The target is a bacterial four-helix bundle protein.

Target sequence: MYRFALEIIRFIDELPKGKTTETIDNQPLRSSTSIGANIVEANSVSSKKGFINFFNYALKSANETKFWLGLLRDSGKADKDGSNNLLRETTEIANILASSILTLKGKK

Starting binder sequence: NKKKKKTKKEKEEDKDIKKLEKIDPDSMAYMQALAVNIAILVVERLFKGMGVNVDKIIKALKKQKKPIIKELRKELKELQ

In silico complex, binder last:
């Protein structure tokens, strides 16, 4: 459990993110990295409430990722087909996070 | 890009996770299995899709998933 959280954090920290926060072109990678970081943080807490809170943070990061991907697609800076594919995958991840949060709260 | 199909092993793991969710959604093993599955999804679908080389990260995540699934299955046996 604790070792798992450390290895996830280490591998997320090793992602290529040197330029990701410096330009709008790299914002989807930065925000998607935050999805992973918050999921790892969820495994580091000892309470269900804390776990849910980090899943909510992960969901917020997924929504931010959708914002950046849409902006890059609509501004013409990114390929439309590639951006739409990533938007679909991000939306699926956001839906899974939202459903998981409801299940953990007992709302299904 | 084609989505990676789940193996028979991965399908059986997901079935067991779902069983424990229904019986004891407060289980630490369930919550950890949920988190590691979503982490793998993020890496496989978003990071790889953005051009990140994910082979080492995926291998490490799957290695960490093994003891989580083992504990989850132990809990299922004890609850049946």
């Amino acid at each position: 459990m604790y070792r798992f959280a450390l290895e996830i954090i280490r591998f997320i920290d090793e992602l290529p993110k040197g330029k990701t926060t410096e330009t709008i072109d790299n914002q989807p990678l930065r925000s998607s990295t935050s999805i992973g970081a918050n999921i790892v943080e969820a495994n580091s807490v000892s309470s269900k409430k804390g776990f849910i809170n980090f899943f909510n943070y992960a969901l917020k990061s997924a929504n931010e990722t959708k914002f950046w991907l849409g902006l890059l697609r609509d501004s013409g800076k990114a390929d439309k087909d590639g951006s739409n594919n990533l938007l679909r995958e991000t939306t699926e991840i956001a839906n899974i996070l939202a459903s998981s949060i409801l299940t953990l709260k007992g709302k299904k | 890009n084609k989505k990676k199909k789940k193996t028979k092993k991965e399908k059986e793991e997901d079935k067991d996770i779902k069983k424990l969710e229904k019986i004891d959604p407060d289980s630490m093993a369930y919550m950890q299995a949920l988190a590691v599955n979503i982490a793998i999804l993020v890496v496989e679908r978003l990071f790889k899709g953005m051009g990140v080389n994910v082979d080492k990260i995926i291998k490490a995540l799957k290695k960490q998933k093994k003891p989580i699934i083992k504990e989850l299955r132990k809990e299922l046996k004890e609850l049946q």

All structures and binding changes described here are computed predictions, not experimental observations.

## Mutant 1

Problem: Would Lys3→Arg/Ala39→Leu be a step backward for this binder?

Solution: No, it is a predicted step forward. In a binder loop, Lys3 forms a salt bridge with target Glu92, whereas arginine's broader charged group reaches both Glu89 and Glu92. On binder helix 2, Ala39 only grazes target Ile39, while the longer leucine rests against target Gly36. Either mutation could contribute, and both enter the current lead.

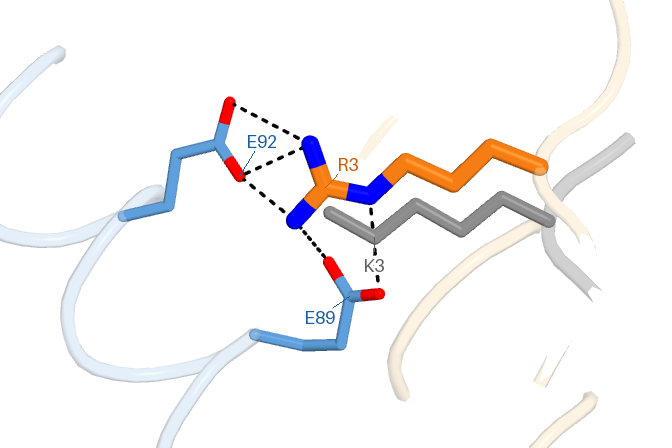
Lys3→Arg beside target Glu89 and Glu92, with the old side chain gray, the new one orange and target residues blue. Throughout, dashed lines are the polar contacts of just the one model drawn; the text goes by what most predictions agree on, which may be fewer bonds.

## Mutant 2

Problem: Is Ile38→Val/Leu39→Trp worth synthesizing for tighter binding?

Solution: No, it is predicted to bind worse. Shortening Ile38 on helix 2 keeps contact with target Ile39 and Leu97 but gives up Phe55 and Ile96. Trp39 extends beyond target Gly36 to Ile39 and Val40, yet apparently cannot make up for the lost hydrophobic packing, or is itself too bulky.

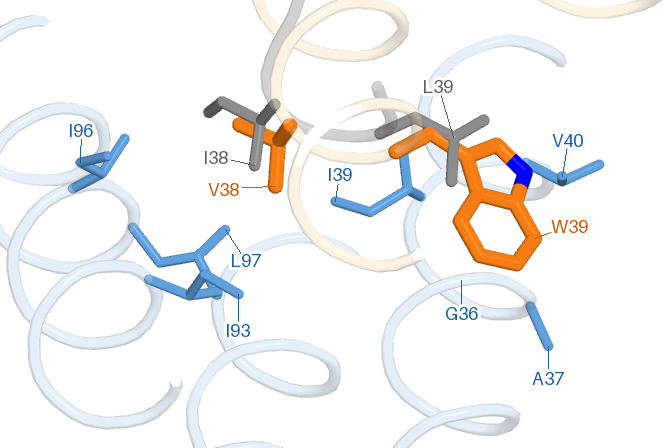
Ile38→Val/Leu39→Trp among target residues including Gly36, Ile39, Val40, Ile96 and Leu97.

## Mutant 3

Problem: What about Gln32→Glu/Arg45→Glu: is it worth trying?

Solution: Probably not; binding is predicted to fall sharply. On helix 2, Arg45 pairs with target Glu89 and Glu92. Glutamate erases those salt bridges and puts a negative charge beside Glu89, and binder Arg3 loses its bridges too. Repulsion is a likely cause, although Glu32 also loosens the contact Gln32 makes with target Asn43.

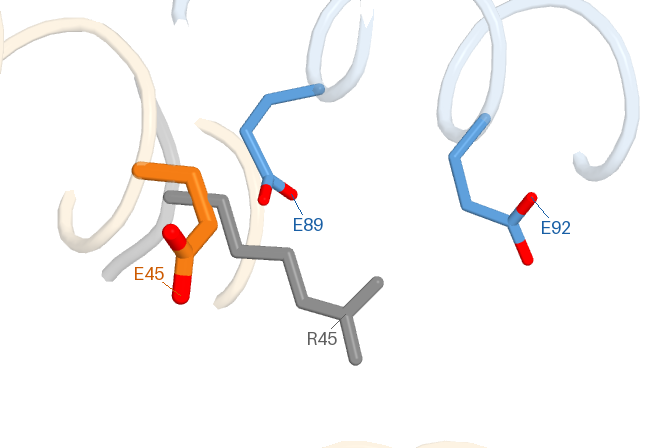
Arg45→Glu beside target Glu89 and Glu92.

## Mutant 4

Problem: Does Tyr30→Phe/Leu46→Ile outperform the current lead at binding?

Solution: No, it underperforms badly in the prediction. Both sites lie on helix 2. Phe30 settles against target Leu104, which tyrosine only brushes. Ile46 retains target Thr90 and Ile93 but loses Glu89, and binder Arg3's salt bridges disappear. Isoleucine branches closer to the backbone than leucine, which may fit this spot poorly.

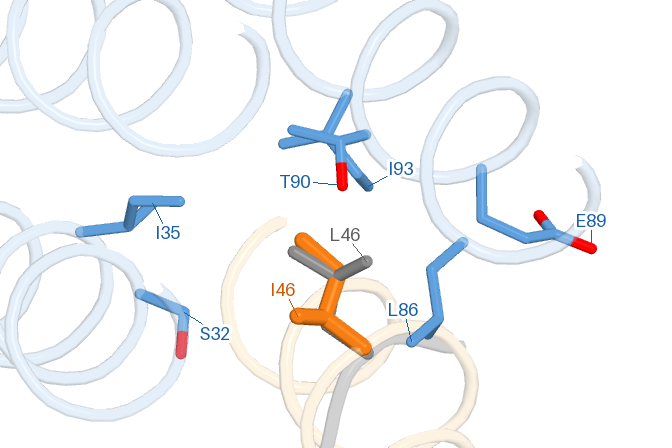
Leu46→Ile near target Ser32, Glu89, Thr90 and Ile93.

## Mutant 5

Problem: Would Ala35→Gly/Phe47→Leu set this binder back?

Solution: No, the model predicts an advance. Both helix 2 residues shrink: Gly35 barely reaches target Phe51 and Phe55, where alanine packs, and Leu47 keeps target Ser32 but drops Thr33. Binder Gln32 gains a backbone hydrogen bond to target Asn43. The helix may seat differently, but the contacts do not clearly explain the gain. Both mutations join the current lead.

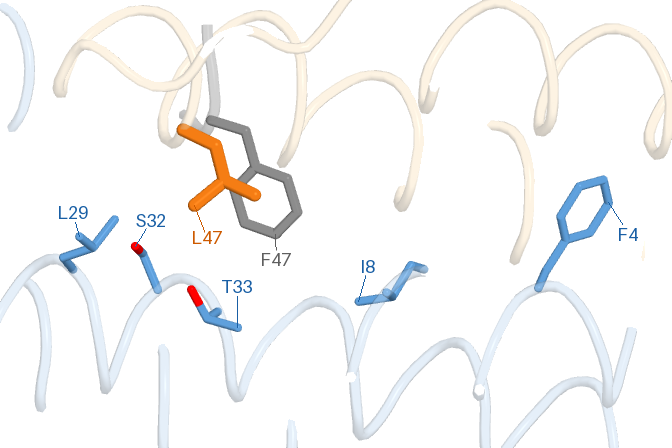
Phe47→Leu near target Leu29, Ser32 and Thr33.

## Mutant 6

Problem: If the goal is tighter binding, is Leu39→Glu/Val42→Ala worth making?

Solution: No, predicted binding is far worse, and the model cannot place the binder reliably. In the current lead, Leu39 covers target Gly36, and Val42, a turn along helix 2, meets target Ile35 and Ile93. Burying a charge while trimming a hydrophobic neighbor plausibly undermines the center of the interface.

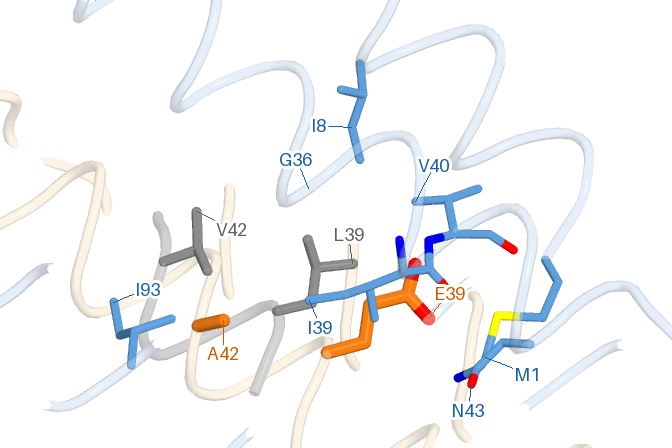
Leu39→Glu/Val42→Ala laid onto the earlier design's pose, near target Gly36, Ile39, Val40 and Ile93.

## Mutant 7

Problem: Is Pro25→Tyr/Leu34→Ser worth a try?

Solution: Probably not; a large drop in binding is predicted. Loop residue Pro25 skims target Lys48 and Leu104, while tyrosine leans on Thr103, which binder Glu21 stops touching. On helix 2, Leu34 packs against target Phe55, but small, polar serine finds no lasting partner. Uncovering that aromatic ring may be costly, as may losing proline's rigidity.

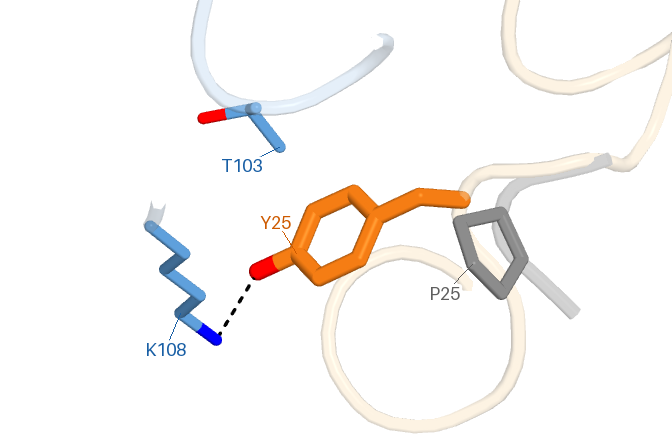
Pro25→Tyr near target Thr103 and Lys108.

## Mutant 8

Problem: Does Leu39→Phe/Leu46→Asn bind better than the current lead?

Solution: No, it is expected to bind far worse. Phe39 adds target Ile8, Ile39 and Val40 to its Gly36 contact. Asn46, however, trades leucine's packing against target Ser32, Glu89, Thr90 and Ile93 for a hydrogen bond to Thr90. That polar bond probably cannot replace the buried hydrophobic surface, and the extra aromatic contacts bring no rescue.

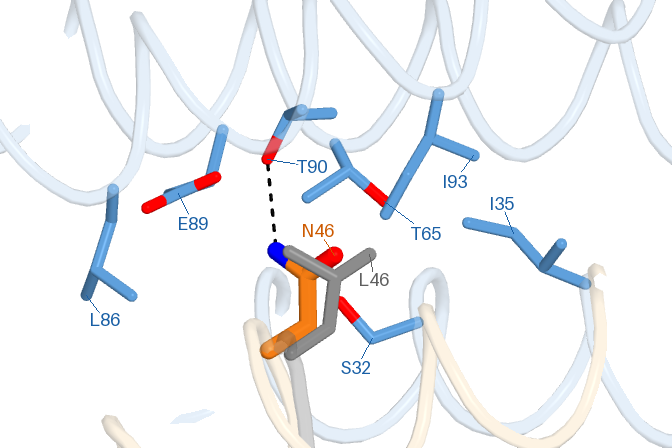
Leu46→Asn near target Ser32, Glu89, Thr90 and Ile93.

## Mutant 9

Problem: Would Met28→Trp/Gln64→Ile be a step backward?

Solution: No, the prediction is more like standing still. Early in helix 2, Trp28 adds target Val45 to methionine's contact with Ser46. On helix 3, Ile64 packs against target Phe4 and Glu7, where glutamine only skirts Met1 and Phe4. These seem to be peripheral contacts of little value, and neither mutation is kept.

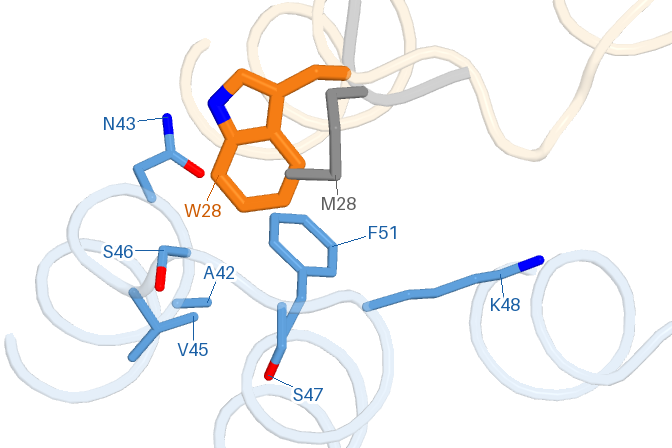
Met28→Trp near target Val45, Ser46 and their neighbors.

## Mutant 10

Problem: Is Leu41→Met/Leu61→Val worth synthesizing for tighter binding?

Solution: Yes, likely so, as predicted binding improves. On helix 2, Leu41 hardly reaches target Ile93 and Ile96, whereas long, flexible methionine lies against both and against Glu92. On helix 3, Val61 turns a glancing contact with target Phe4 into firm packing. A closer fit at either site could explain the gain, and both mutations pass into the current lead.

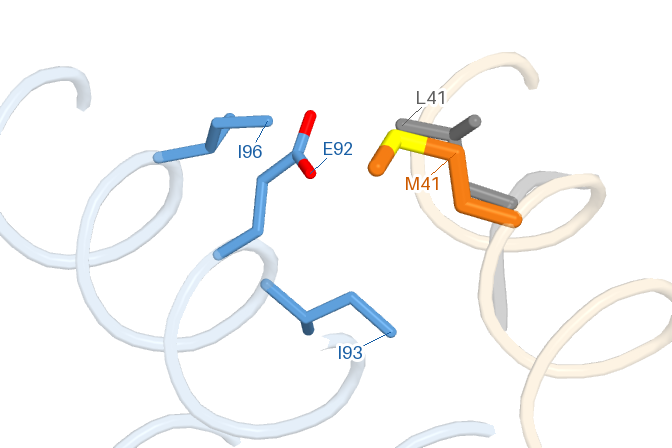
Leu41→Met beside target Glu92, Ile93 and Ile96.

## Mutant 11

Problem: How about Lys4→Tyr/Gln32→Arg: worth it?

Solution: Not for binding; no change is expected. Loop position 4 has no stable target contact with either side chain. Arg32 preserves glutamine's hydrogen bonds with target Asn43 and adds one to the Val45 backbone, while binder Arg3 loses its bridge to target Glu89. These changes may cancel or simply matter little.

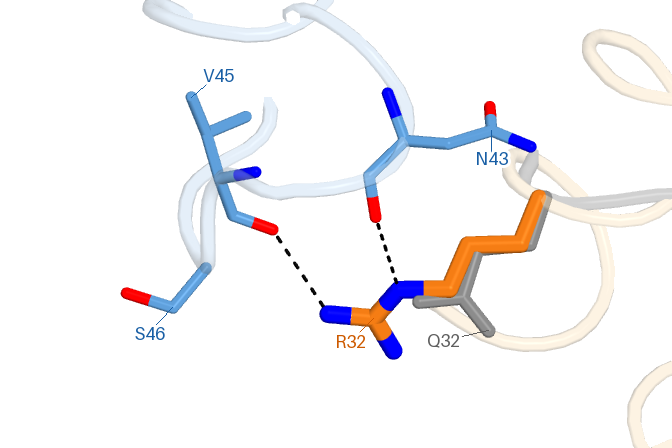
Gln32→Arg near target Asn43, Val45 and Ser46.

## Mutant 12

Problem: Does Glu21→Arg/Gln32→Arg outperform the current lead?

Solution: No, they are predicted to perform alike. Position 21, on helix 1, touches target Thr103 with either charge. Arg32 again reaches the target Val45 backbone. A second neutral result suggests that this extra hydrogen bond adds little, perhaps because water competes for it.

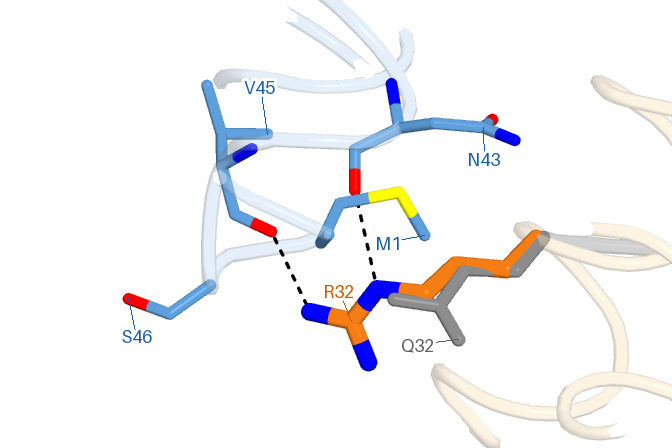
Gln32→Arg with target Met1, Asn43, Val45 and Ser46.

## Mutant 13

Problem: Would Glu21→Pro/Leu47→Lys be a setback?

Solution: Yes, predicted binding worsens greatly, with no dependable placement of the binder. In the current lead, Glu21 touches target Thr103, and Leu47 nestles against target Phe11 and Ser32. Proline could disrupt helix 1, while lysine brings a charge to a largely hydrophobic patch. Either could be responsible.

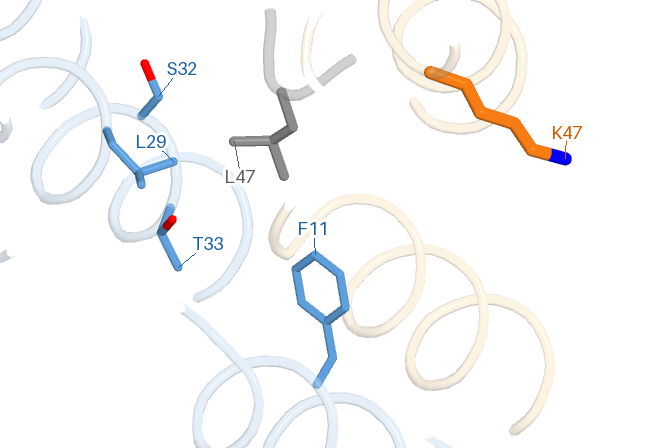
Leu47→Lys laid onto the earlier design's pose, near target Phe11, Leu29, Ser32 and Thr33.

## Mutant 14

Problem: For tighter binding, is Met41→Leu/Gln64→Tyr worth making?

Solution: No, it is predicted to bind much worse. Restoring leucine at position 41 keeps target Ile93 but surrenders Glu92 and Ile96, and binder Arg3's salt bridges vanish. Tyr64 meets target Phe4, as glutamine does. This supports a role for methionine's reach, though tyrosine's effect is not separated out.

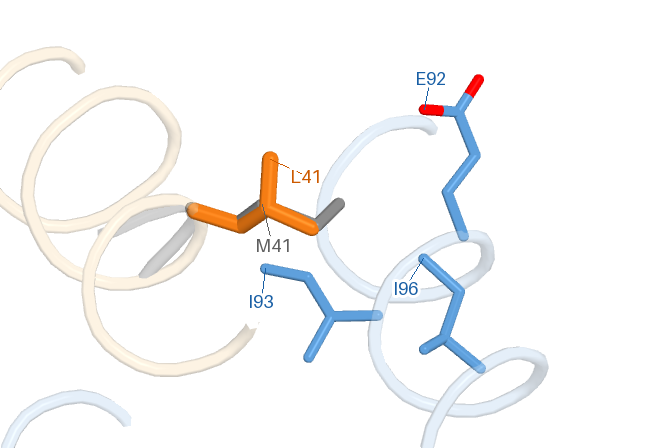
Met41→Leu beside target Glu92, Ile93 and Ile96.

## Mutant 15

Problem: Is Val36→Ile/Val52→Ala worth pursuing?

Solution: Not for binding, which is expected to stay level. On helix 2, Val36 grazes target Asn43, and isoleucine adds only a faint touch on Phe4. In the loop after that helix, Ala52 retains valine's contact with target Phe11. Both sites appear to tolerate modest size changes.

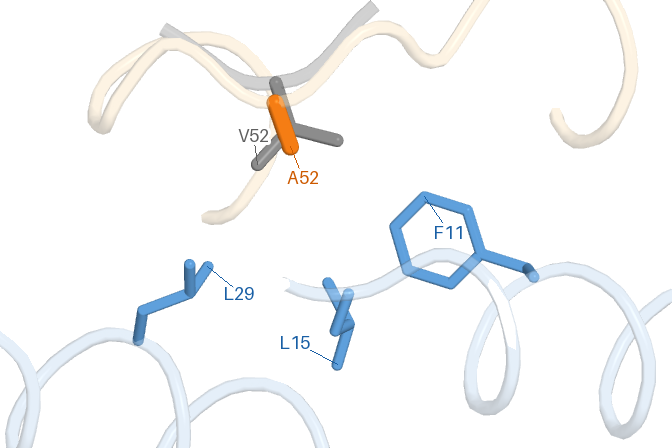
Val52→Ala near target Phe11, Leu15 and Leu29.

## Mutant 16

Problem: Does Met31→Leu/Leu39→Ala beat the current lead at binding?

Solution: No, it falls far short in the prediction. On helix 2, Leu31 keeps target Phe51 and Leu104 but loses methionine's contact with Lys48. Ala39 retains target Phe4 but uncovers Gly36. Because glycine has no side chain, it leaves a hollow that leucine probably fills better than alanine, though the change at position 31 may share the blame.

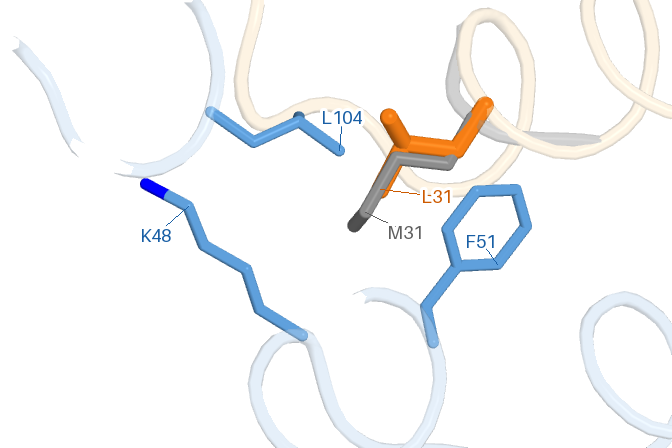
Met31→Leu near target Lys48, Phe51 and Leu104.

## Mutant 17

Problem: Would Asp26→Gly/Ala60→Val move this binder backward?

Solution: No, predicted binding holds steady. Glycine removes loop residue Asp26's salt bridge to target Lys48, while Val60 on helix 3 firms up alanine's light contact with target Phe4 and Glu7. The bridge may be dispensable, or the added packing may offset its loss.

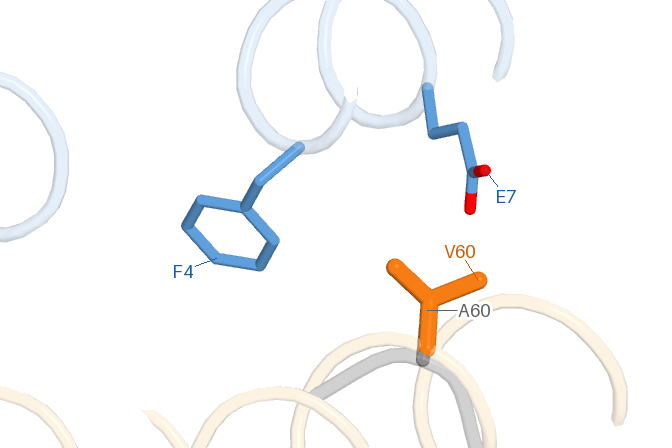
Ala60→Val beside target Phe4 and Glu7.

## Mutant 18

Problem: Is Arg3→His/Leu46→Thr worth synthesizing for tighter binding?

Solution: No, it is expected to bind worse. His3 hydrogen-bonds to and rests against target Glu89, but lacks arginine's salt bridges to Glu89 and Glu92. The shorter Thr46 only skims target Ser32, Leu86, Thr90 and Ile93, giving up leucine's close packing. Both losses plausibly contribute.

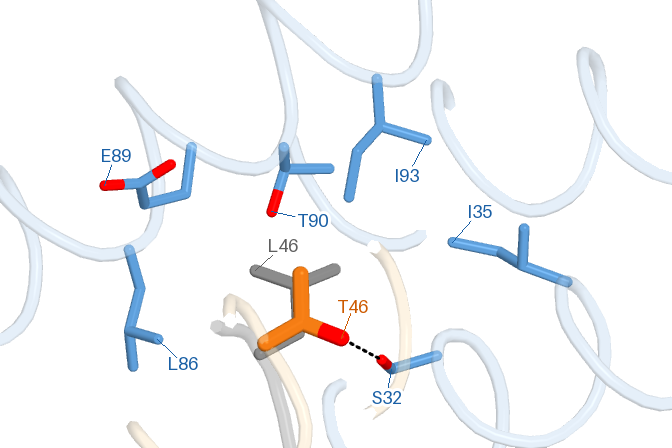
Leu46→Thr near target Ser32, Leu86, Thr90 and Ile93.

## What this target wants

The best design is mutant 10, carrying Lys3→Arg/Ala35→Gly/Ala39→Leu/Leu41→Met/Phe47→Leu/Leu61→Val. It is predicted to bind far better than the start, with a confidently modelled interface.

Final binder sequence: NKRKKKTKKEKEEDKDIKKLEKIDPDSMAYMQALGVNILIMVVERLLKGMGVNVDKIIKAVKKQKKPIIKELRKELKELQ

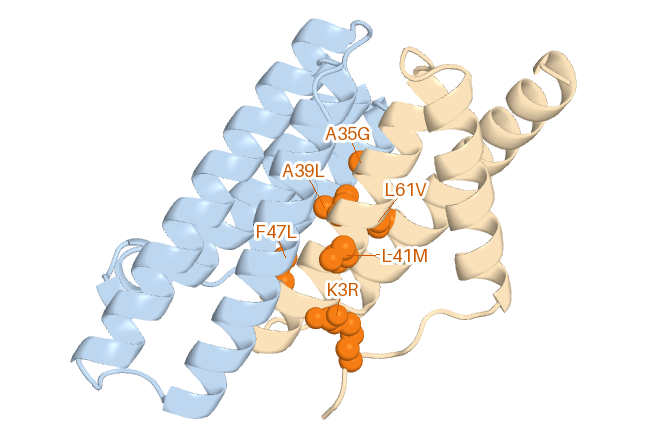
The final complex, with the target pale blue, the binder pale orange and side chains that differ from the start shown as orange spheres.

Since the mutations come in pairs, preferences at single positions remain inferences. The predictions favor a hydrophobic face on binder helix 2: Met31, Leu34 and Ile38 over the target patch around Phe51 and Phe55; Leu39 over target Gly36; Met41, Val42 and Leu46 around target Ile93; and Leu47 against target Phe11. Helix 3 extends this face, with Val61 on target Phe4. Beside it, the predictions favor positive charge, with binder Arg3 and Arg45 pairing with target Glu89 and Glu92.

Fit appears to matter more than bulk. Every mutant replacing Leu39 or Leu46 fares worse, whereas the set of additions at binder positions 28, 32, 60 and 64 that fall in neutral mutants brings no predicted gain. The predictions argue against charged or small polar residues within the hydrophobic face, against shortening its central side chains, and against negative charge facing the target's glutamate pair.